# Editing a nanobody against a Kangiella DUF6916 protein

The target is a DUF6916 domain-containing protein from Kangiella, possibly just one domain of it. The site is a face of beta strands and neighboring loops.

Target sequence: MTTLNQDIFKNSLNTQFSIQHADDKTQLTLIECSNLTSENVPDYERFSLIFESSDALLSQATYTLEHPAMGNQDLFLVPIHGDEKCFQYEAVINRKIDAA

Starting nanobody: EVQLVESGGGLVQPGGSLRLSCAASGVTSDVYYYGWFRQAPGKGREFVATHRNIFGNDRTNYADSVKGRFTISRDNAGNSVYLQMNSLRAEDTAVYYCLFTEYLDVETQEYGDYWGQGTQVTVSS

Computed backbone of the complex, before any changes:
């Protein structure tokens, strides 16, 4: 079982994720992984992911993203920027860190 | 329950200004977005501006076509969101929609996604 922490996403920066749709094949490039973890909430790892695509604007929704290193991952994507050439989407992760 | 009410649209001459308002009641979250999209007749929805607050980290983004002319803001009580539109052009004619998105539970990725009814902006000589 692959743990989906910041490190696996940081190792996947500038690589492409694919969305499987019946009608669409959308490619997203992971362009940012930002640490948002707070020492006030030490049991959680928090981070945001920004994806960029030159394909048509995706509606805000949960999508299944495919990636060679991670397999299929369900992420809620929110459009946060757009121009005539590309759109950017953000996913926010708040992952509980298991005590060892 | 989140309820969105837009107002402030109308008819204005090119080069004029309008301020759109969006009343958003019942909203609290650690991770949220508010913004504006627009739709001209016979076209798909178009991104205009978004403000995002992610665990207290703020950013604001604008579409290139409106950057420098439009400003998104919120009153500090958090009850209203505004879009100040200056130097209006005919191509800004559209129905403008207020959008609010919040994570209800960031760990499970449960979210709320709310749209207003829209307010018409017409820029005509």
């Amino acid at each position: 079982m692959t743990t989906l922490n910041q490190d696996i996403f940081k190792n996947s920066l500038n690589t492409q994720f694919s969305i499987q749709h019946a009608d669409d094949k959308t490619q997203l490039t992971l362009i940012e992984c930002s640490n948002l973890t707070s020492e006030n909430v030490p049991d959680y790892e928090r981070f945001s992911l920004i994806f960029e695509s030159s394909d048509a604007l995706l509606s805000q929704a949960t999508y299944t993203l495919e990636h060679p290193a991670m397999g299929n991952q369900d992420l809620f994507l929110v459009p946060i920027h757009g121009d005539e050439k590309c759109f950017q989407y953000e996913a926010v992760i708040n992952r509980k860190i298991d005590a060892a | 329950e989140v309820q969105l009410v837009e107002s402030g649209g109308g008819l204005v001459q090119p080069g004029g200004s309008l301020r759109l308002s969006c009343a958003a009641s019942g909203v609290t979250s650690d991770v949220y977005y508010y913004g504006w999209f627009r739709q001209a007749p016979g076209k798909g929805r178009e991104f205009v501006a978004t403000h995002r607050n992610i665990f207290g980290n703020d950013r604001t983004n604008y579409a290139d076509s409106v950057k420098g002319r439009f400003t998104i803001s919120r009153d500090n009580a958090g009850n209203s969101v505004y879009l100040q539109m200056n130097s209006l052009r005919a191509e800004d004619t559209a129905v403008y929609y207020c959008l609010f998105t919040e994570y209800l539970d960031v760990e499970t990725q449960e979210y709320g996604d709310y749209w207003g009814q829209g307010t018409q902006v017409t820029v005509s000589s």

All structures and outcomes here are computed, so treat them as plausible estimates rather than measurements. Numbering is sequential along each chain, with no antibody scheme. Each step edits the running best binder.

## CDR3 and CDR2 across the strands

Binder Thr101, in CDR3, hydrogen-bonds to target Gln60 and rests against Phe76. Can I order T101I without worrying about losing binding? Yes, binding is predicted to improve, and the edit is kept. Isoleucine gives up the hydrogen bond but touches both residues and adds target Val78, suggesting that this patch prefers a nonpolar partner.

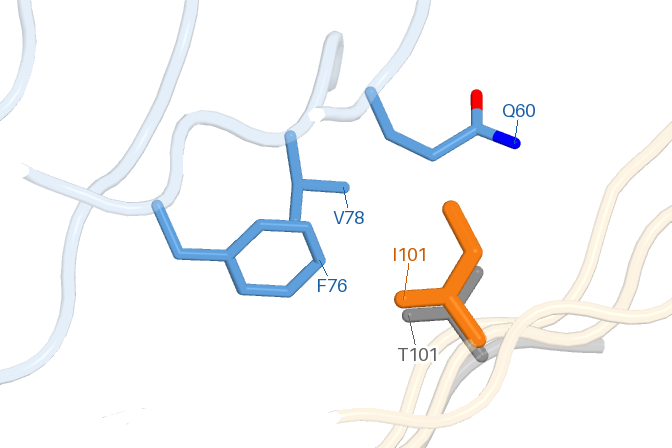
T101I with target Gln60, Phe76 and Val78; close-ups show the old side chain gray, the new orange and target residues blue. Throughout, dashed lines are the polar contacts of just the one model drawn; the text goes by what most predictions agree on, which may be fewer bonds.

Binder Arg59, in CDR2, grazes target Glu32 and Ile50. Is the R59K variant worse at binding than the running best? No, it is predicted to be equivalent, so arginine stays. Lysine makes no lasting contact, so those light touches probably matter little.

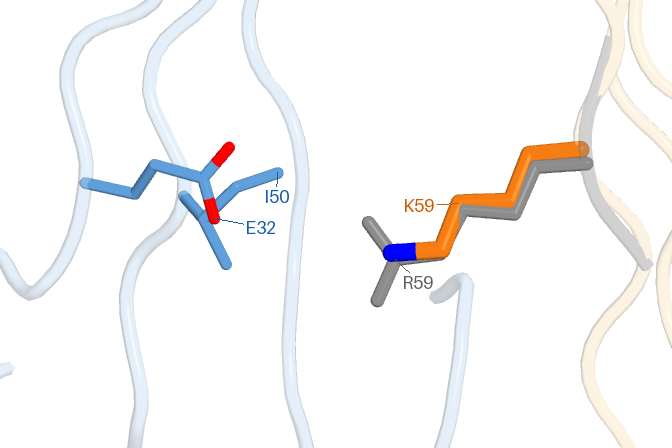
R59K with target Glu32 and Ile50.

Binder Asn57 (CDR2) brushes target Leu36, while Val106 (CDR3) lies against target Val92 and Asn94. Do N57F and V106S together reduce affinity? No, they raise predicted affinity, and both carry forward. Phe57 settles against Leu36, and Ser106 hydrogen-bonds to Asn94. Either pairing could explain the gain.

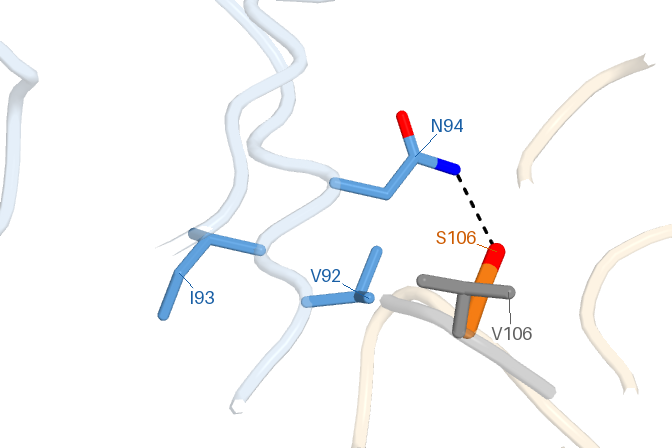
V106S with target Val92, Ile93 and Asn94.

Binder Tyr103, in CDR3, contacts target Phe76 and Val92 and hydrogen-bonds to the latter's backbone. Does Y103F strengthen or weaken the complex? It weakens the modelled complex and is dropped. Phenylalanine keeps the packing but lacks the hydroxyl, making the lost bond the likely cost.

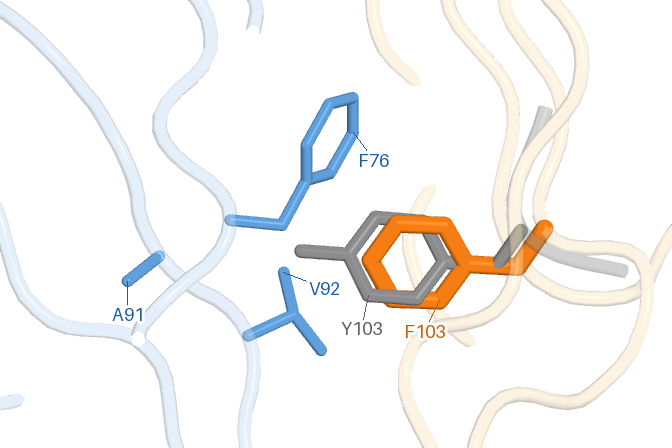
Y103F with target Phe76, Ala91 and Val92.

## The CDR2 loop

Binder Phe57 leans on target Leu36. Is F57M likely to make the binder stickier? No, predicted binding is about unchanged, and phenylalanine stays. Methionine also reaches Leu36, so a flexible nonpolar chain apparently serves as well as a ring.

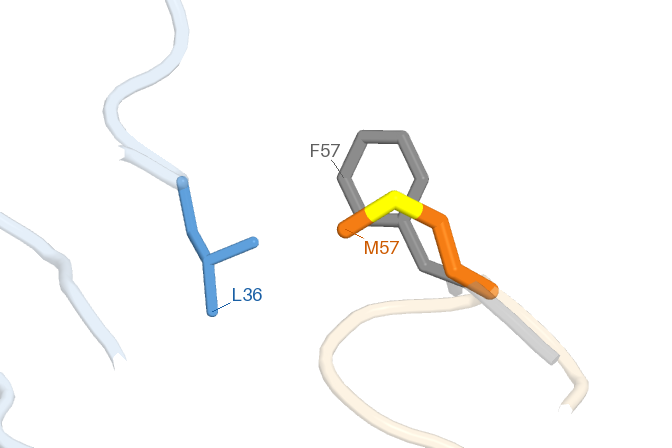
F57M with target Leu36.

Binder Asp58 has no consistent contact with the target. Can I order D58I without losing binding? Yes, binding is expected to hold steady, though the running best keeps aspartate. Isoleucine finds no partner either, which probably explains the indifference.

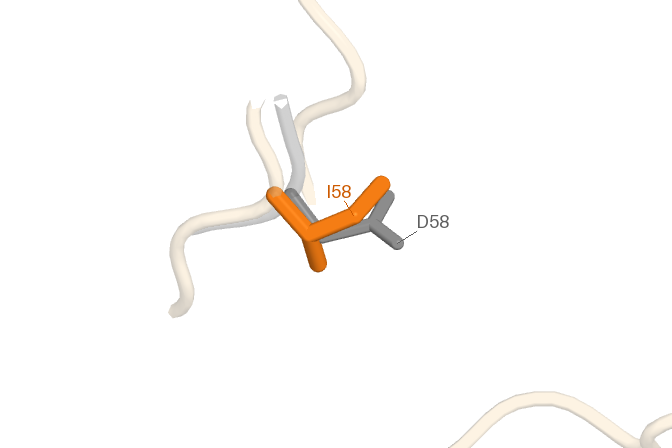
D58I, with no target residue near enough to draw.

Binder Phe55 nestles among target Leu36, Arg46, Val92 and Asn94. Is the F55D variant worse at binding than the running best? Yes, it is predicted to be far worse and is discarded. Aspartate holds none of these contacts and the binder shifts, suggesting that the ring anchors the loop.

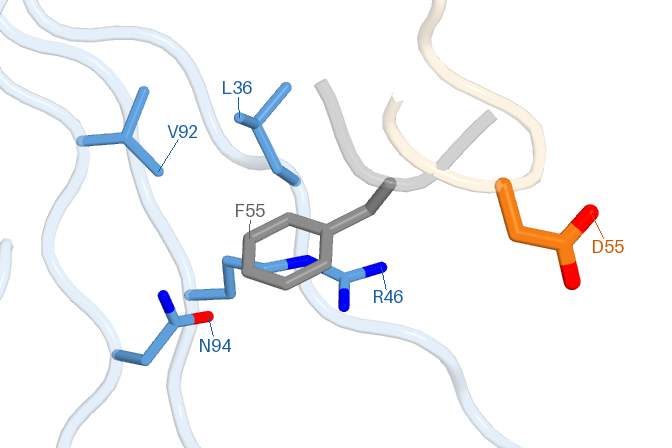
F55D with target Leu36, Arg46, Val92 and Asn94.

## CDR3 and CDR1 side chains

In the binder's CDR3, Glu107 touches and hydrogen-bonds to target Tyr44, and Tyr111 meets target Phe76. Do E107V and Y111I together reduce affinity? Yes, predicted affinity falls sharply, and neither is kept. Val107 only skims target Arg95, while Ile111 still meets Phe76. The lost bond, the lost ring or both may be responsible.

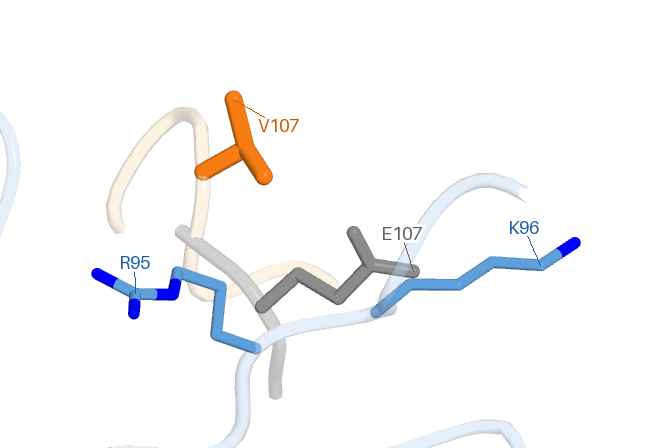
E107V with target Arg95 and Lys96, the old binder overlaid on the new pose.

Binder Ile101 sits against target Gln60, Phe76 and Val78. Does I101Q strengthen or weaken the complex? It greatly weakens the modelled complex, so isoleucine stays. Glutamine retains only Phe76, and its polar amide probably suits this greasy patch poorly.

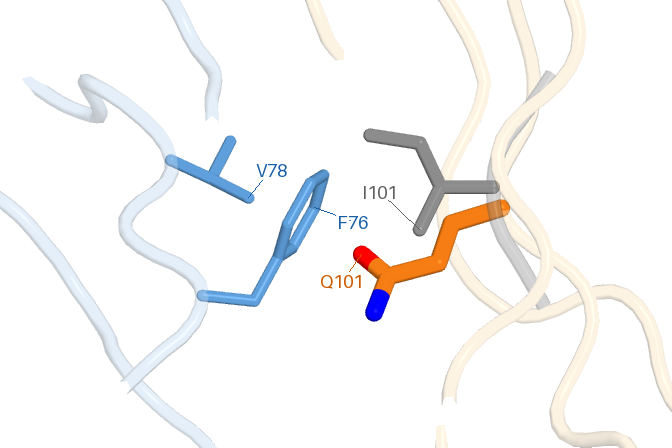
I101Q with target Phe76 and Val78, the old binder overlaid on the new pose.

Binder Tyr33, in CDR1, covers target Val78 and Ile80 and hydrogen-bonds to Glu90. Is Y33D likely to make the binder stickier? No, it is predicted to be much less sticky, and tyrosine stays. Aspartate loses these contacts, probably because it is short and brings negative charge toward Glu90.

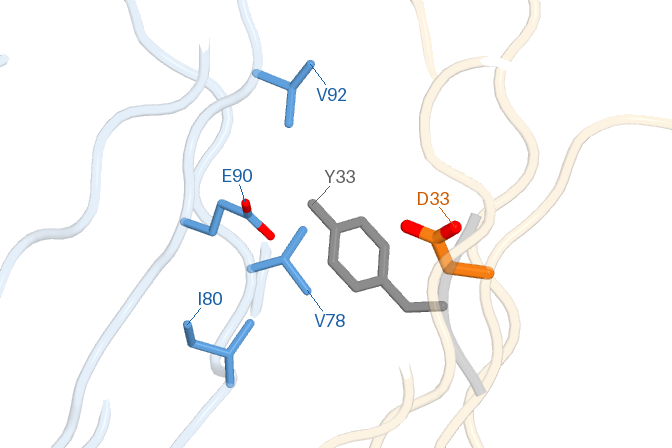
Y33D with target Val78, Ile80, Glu90 and Val92.

## The rim near target Ser38 and Tyr44

Binder Gly56, in CDR2, makes no stable target contact. Can I order G56D without worrying about binding? Yes, predicted binding improves, and the edit joins the running best. Aspartate hydrogen-bonds to target Ser38, while binder Tyr32 gains contacts with target Val78, Glu90 and Val92. The benefit may come from the new bond, the wider adjustment or both.

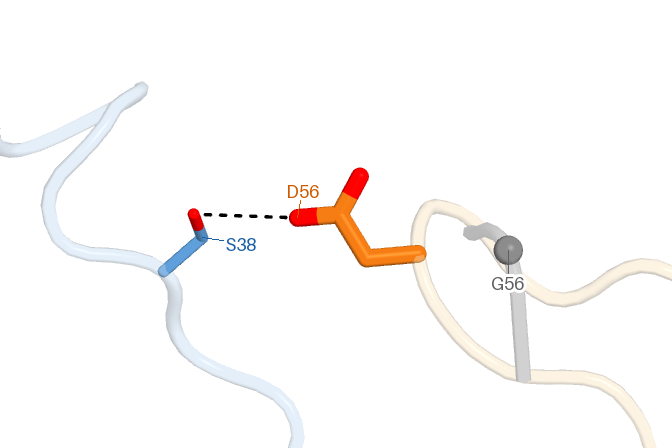
G56D with target Ser38.

Binder Phe57 rests on target Leu36, and binder Glu107 bonds to target Tyr44. Is the variant with F57D and E107D worse at binding than the running best? Yes, it is predicted to be far worse, and both edits are dropped. Asp57 still touches Leu36, while Asp107 trades Tyr44 for target Arg95. Charge beside leucine and a shorter reach at 107 are plausible costs that this step cannot separate.

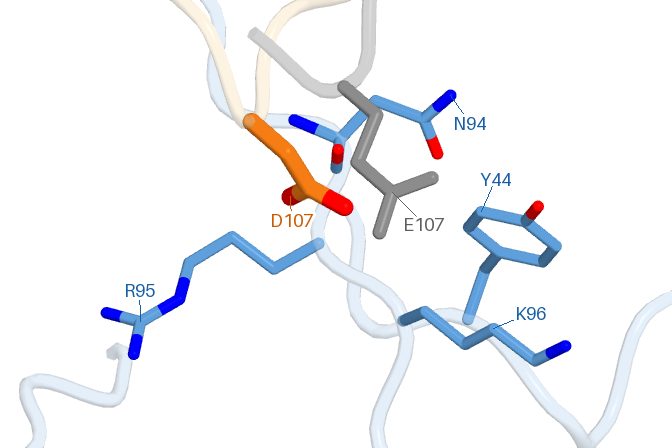
E107D with target Tyr44, Asn94, Arg95 and Lys96.

## The strand from target Phe76 to Ile80

Binder Tyr33 now contacts target Val78 and Pro79 and hydrogen-bonds to the proline's backbone. Does Y33L reduce affinity? Yes, computed affinity drops, so tyrosine remains. Leucine only grazes target Val78, Pro79 and Ile80, suggesting that nonpolar character cannot replace tyrosine's reach and hydroxyl.

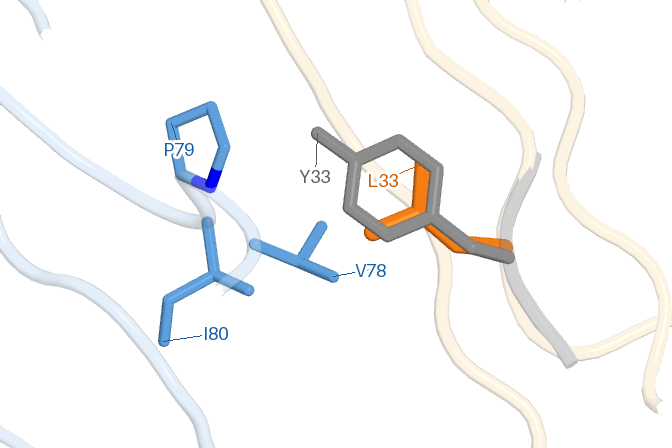
Y33L with target Val78, Pro79 and Ile80.

Binder Tyr111 lies against target Phe76. Does Y111H strengthen or weaken the complex? It weakens the predicted complex and is set aside. Histidine still touches Phe76, so the local contacts do not explain the result, though binder Tyr32 loses its contacts elsewhere.

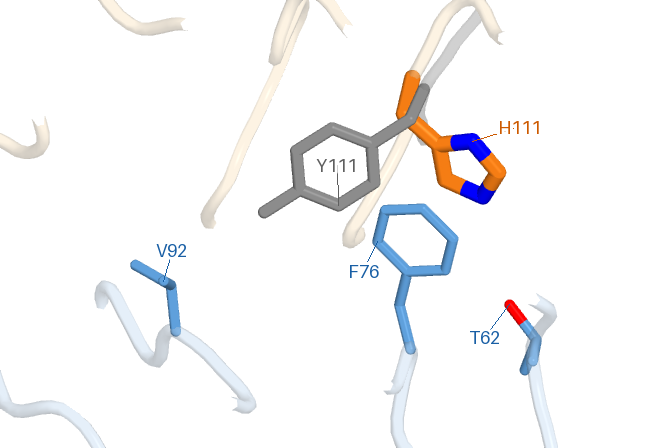
Y111H with target Thr62, Phe76 and Val92.

Binder Ile101 now touches target Gln60 and Phe76. Is I101T likely to make the binder stickier? No, it is predicted to be far less sticky, and isoleucine stays. Threonine keeps only Phe76, as glutamine does, again suggesting a preference for nonpolar bulk.

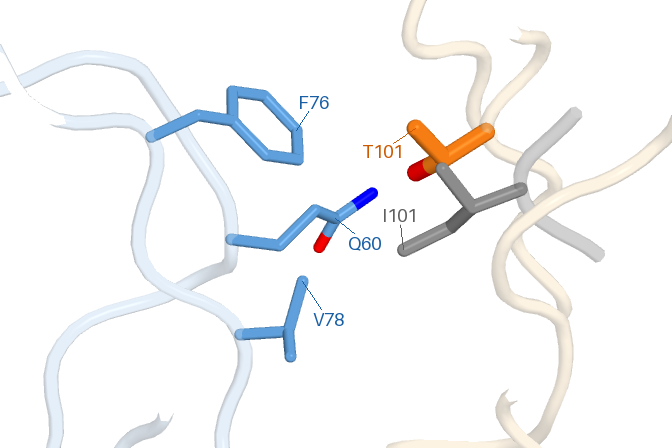
I101T with target Gln60, Phe76 and Val78.

Binder Arg52, in CDR2, lies along target Ile80 and forms a salt bridge with Glu90. Can I order R52I without losing binding? No, binding is expected to drop steeply, so arginine remains. Isoleucine scarcely reaches target Val78, Ile80 and Glu90, so length and positive charge probably both matter.

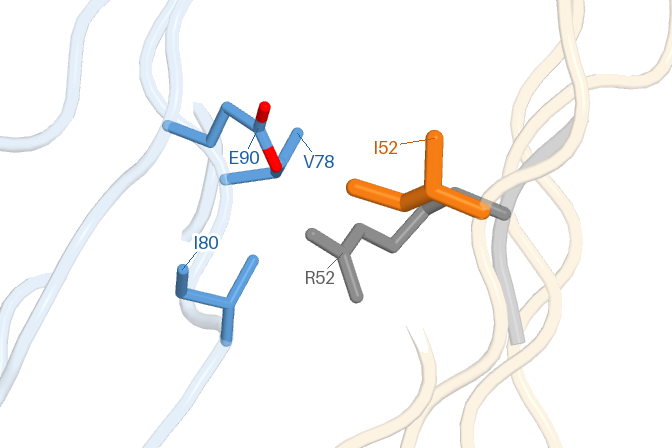
R52I with target Val78, Ile80 and Glu90.

## Around target Val92 and Asn94

Binder Phe55 now contacts target Arg46, Val92 and Asn94. Is the F55E variant worse at binding than the running best? Yes, it is predicted to be much worse and is rejected. Glutamate gains a hydrogen bond to target Ser38 and a salt bridge with Arg46, but these apparently cannot replace the ring's packing, which aspartate also loses.

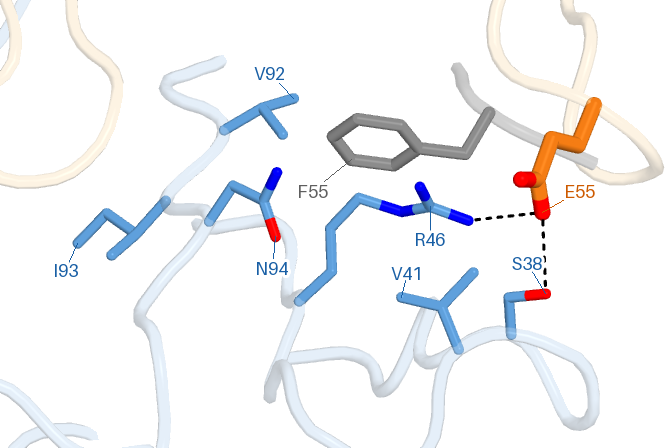
F55E with target Ser38, Val41, Arg46, Val92, Ile93 and Asn94.

Binder Tyr32, in CDR1, touches target Val78 and Val92 and hydrogen-bonds to Glu90, while binder Ser106 bonds to target Asn94. Do Y32W and S106D together reduce affinity? Yes, they greatly reduce predicted affinity, and neither is kept. Trp32 retains only Val92, while Asp106 preserves the Asn94 bond. Poor fit of the larger ring is plausible, but the added charge may also contribute.

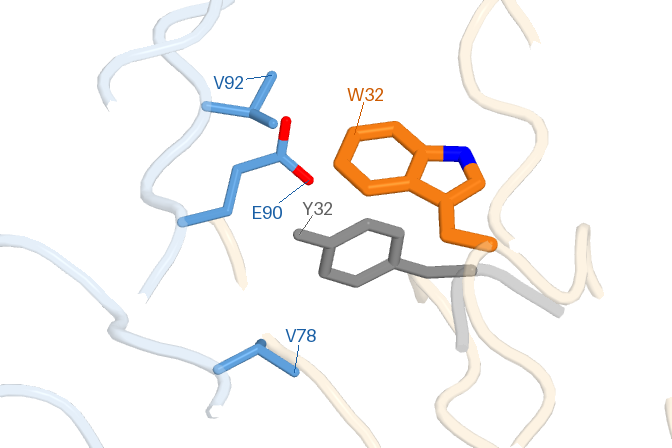
Y32W with target Val78, Glu90 and Val92.

## The whole interface

The overall best design carries T101I, N57F, V106S and G56D. It is predicted to bind far better than the start, with a confidently modelled interface.

Final sequence: EVQLVESGGGLVQPGGSLRLSCAASGVTSDVYYYGWFRQAPGKGREFVATHRNIFDFDRTNYADSVKGRFTISRDNAGNSVYLQMNSLRAEDTAVYYCLFIEYLDSETQEYGDYWGQGTQVTVSS

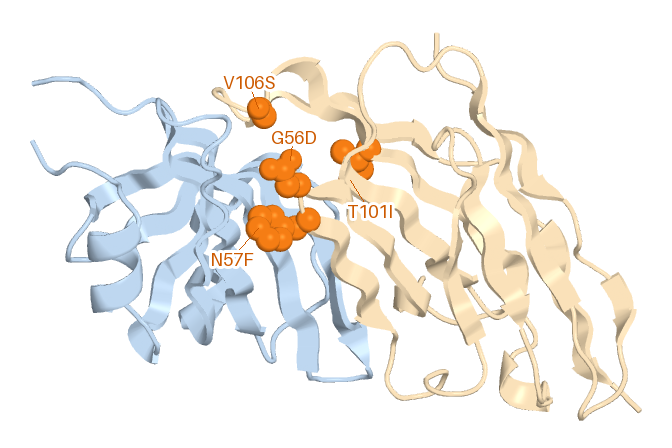
The final complex, with the target pale blue, the binder pale orange and side chains that differ from the start as orange spheres.

The predictions favor nonpolar packing across the target's strands: binder Ile101 and Tyr111 against target Phe76, and binder Phe55 against target Arg46, Val92 and Asn94. Beside target Leu36, either phenylalanine or methionine serves at binder position 57.

They also favor polar groups that reach a partner. Binder Arg52 pairs with target Glu90, binder Tyr33 bonds to the target backbone, and binder Asp56 meets target Ser38. Tyrosine is preferred to phenylalanine at binder position 103, although its contacts do not persist in the final model. Binder Tyr32, Ser106 and Glu107 make hydrogen bonds too, but none is tested alone.

By these predictions, avoid acids at binder positions 33 and 55, polar replacements at 101, and smaller side chains at 33, 52 and 111.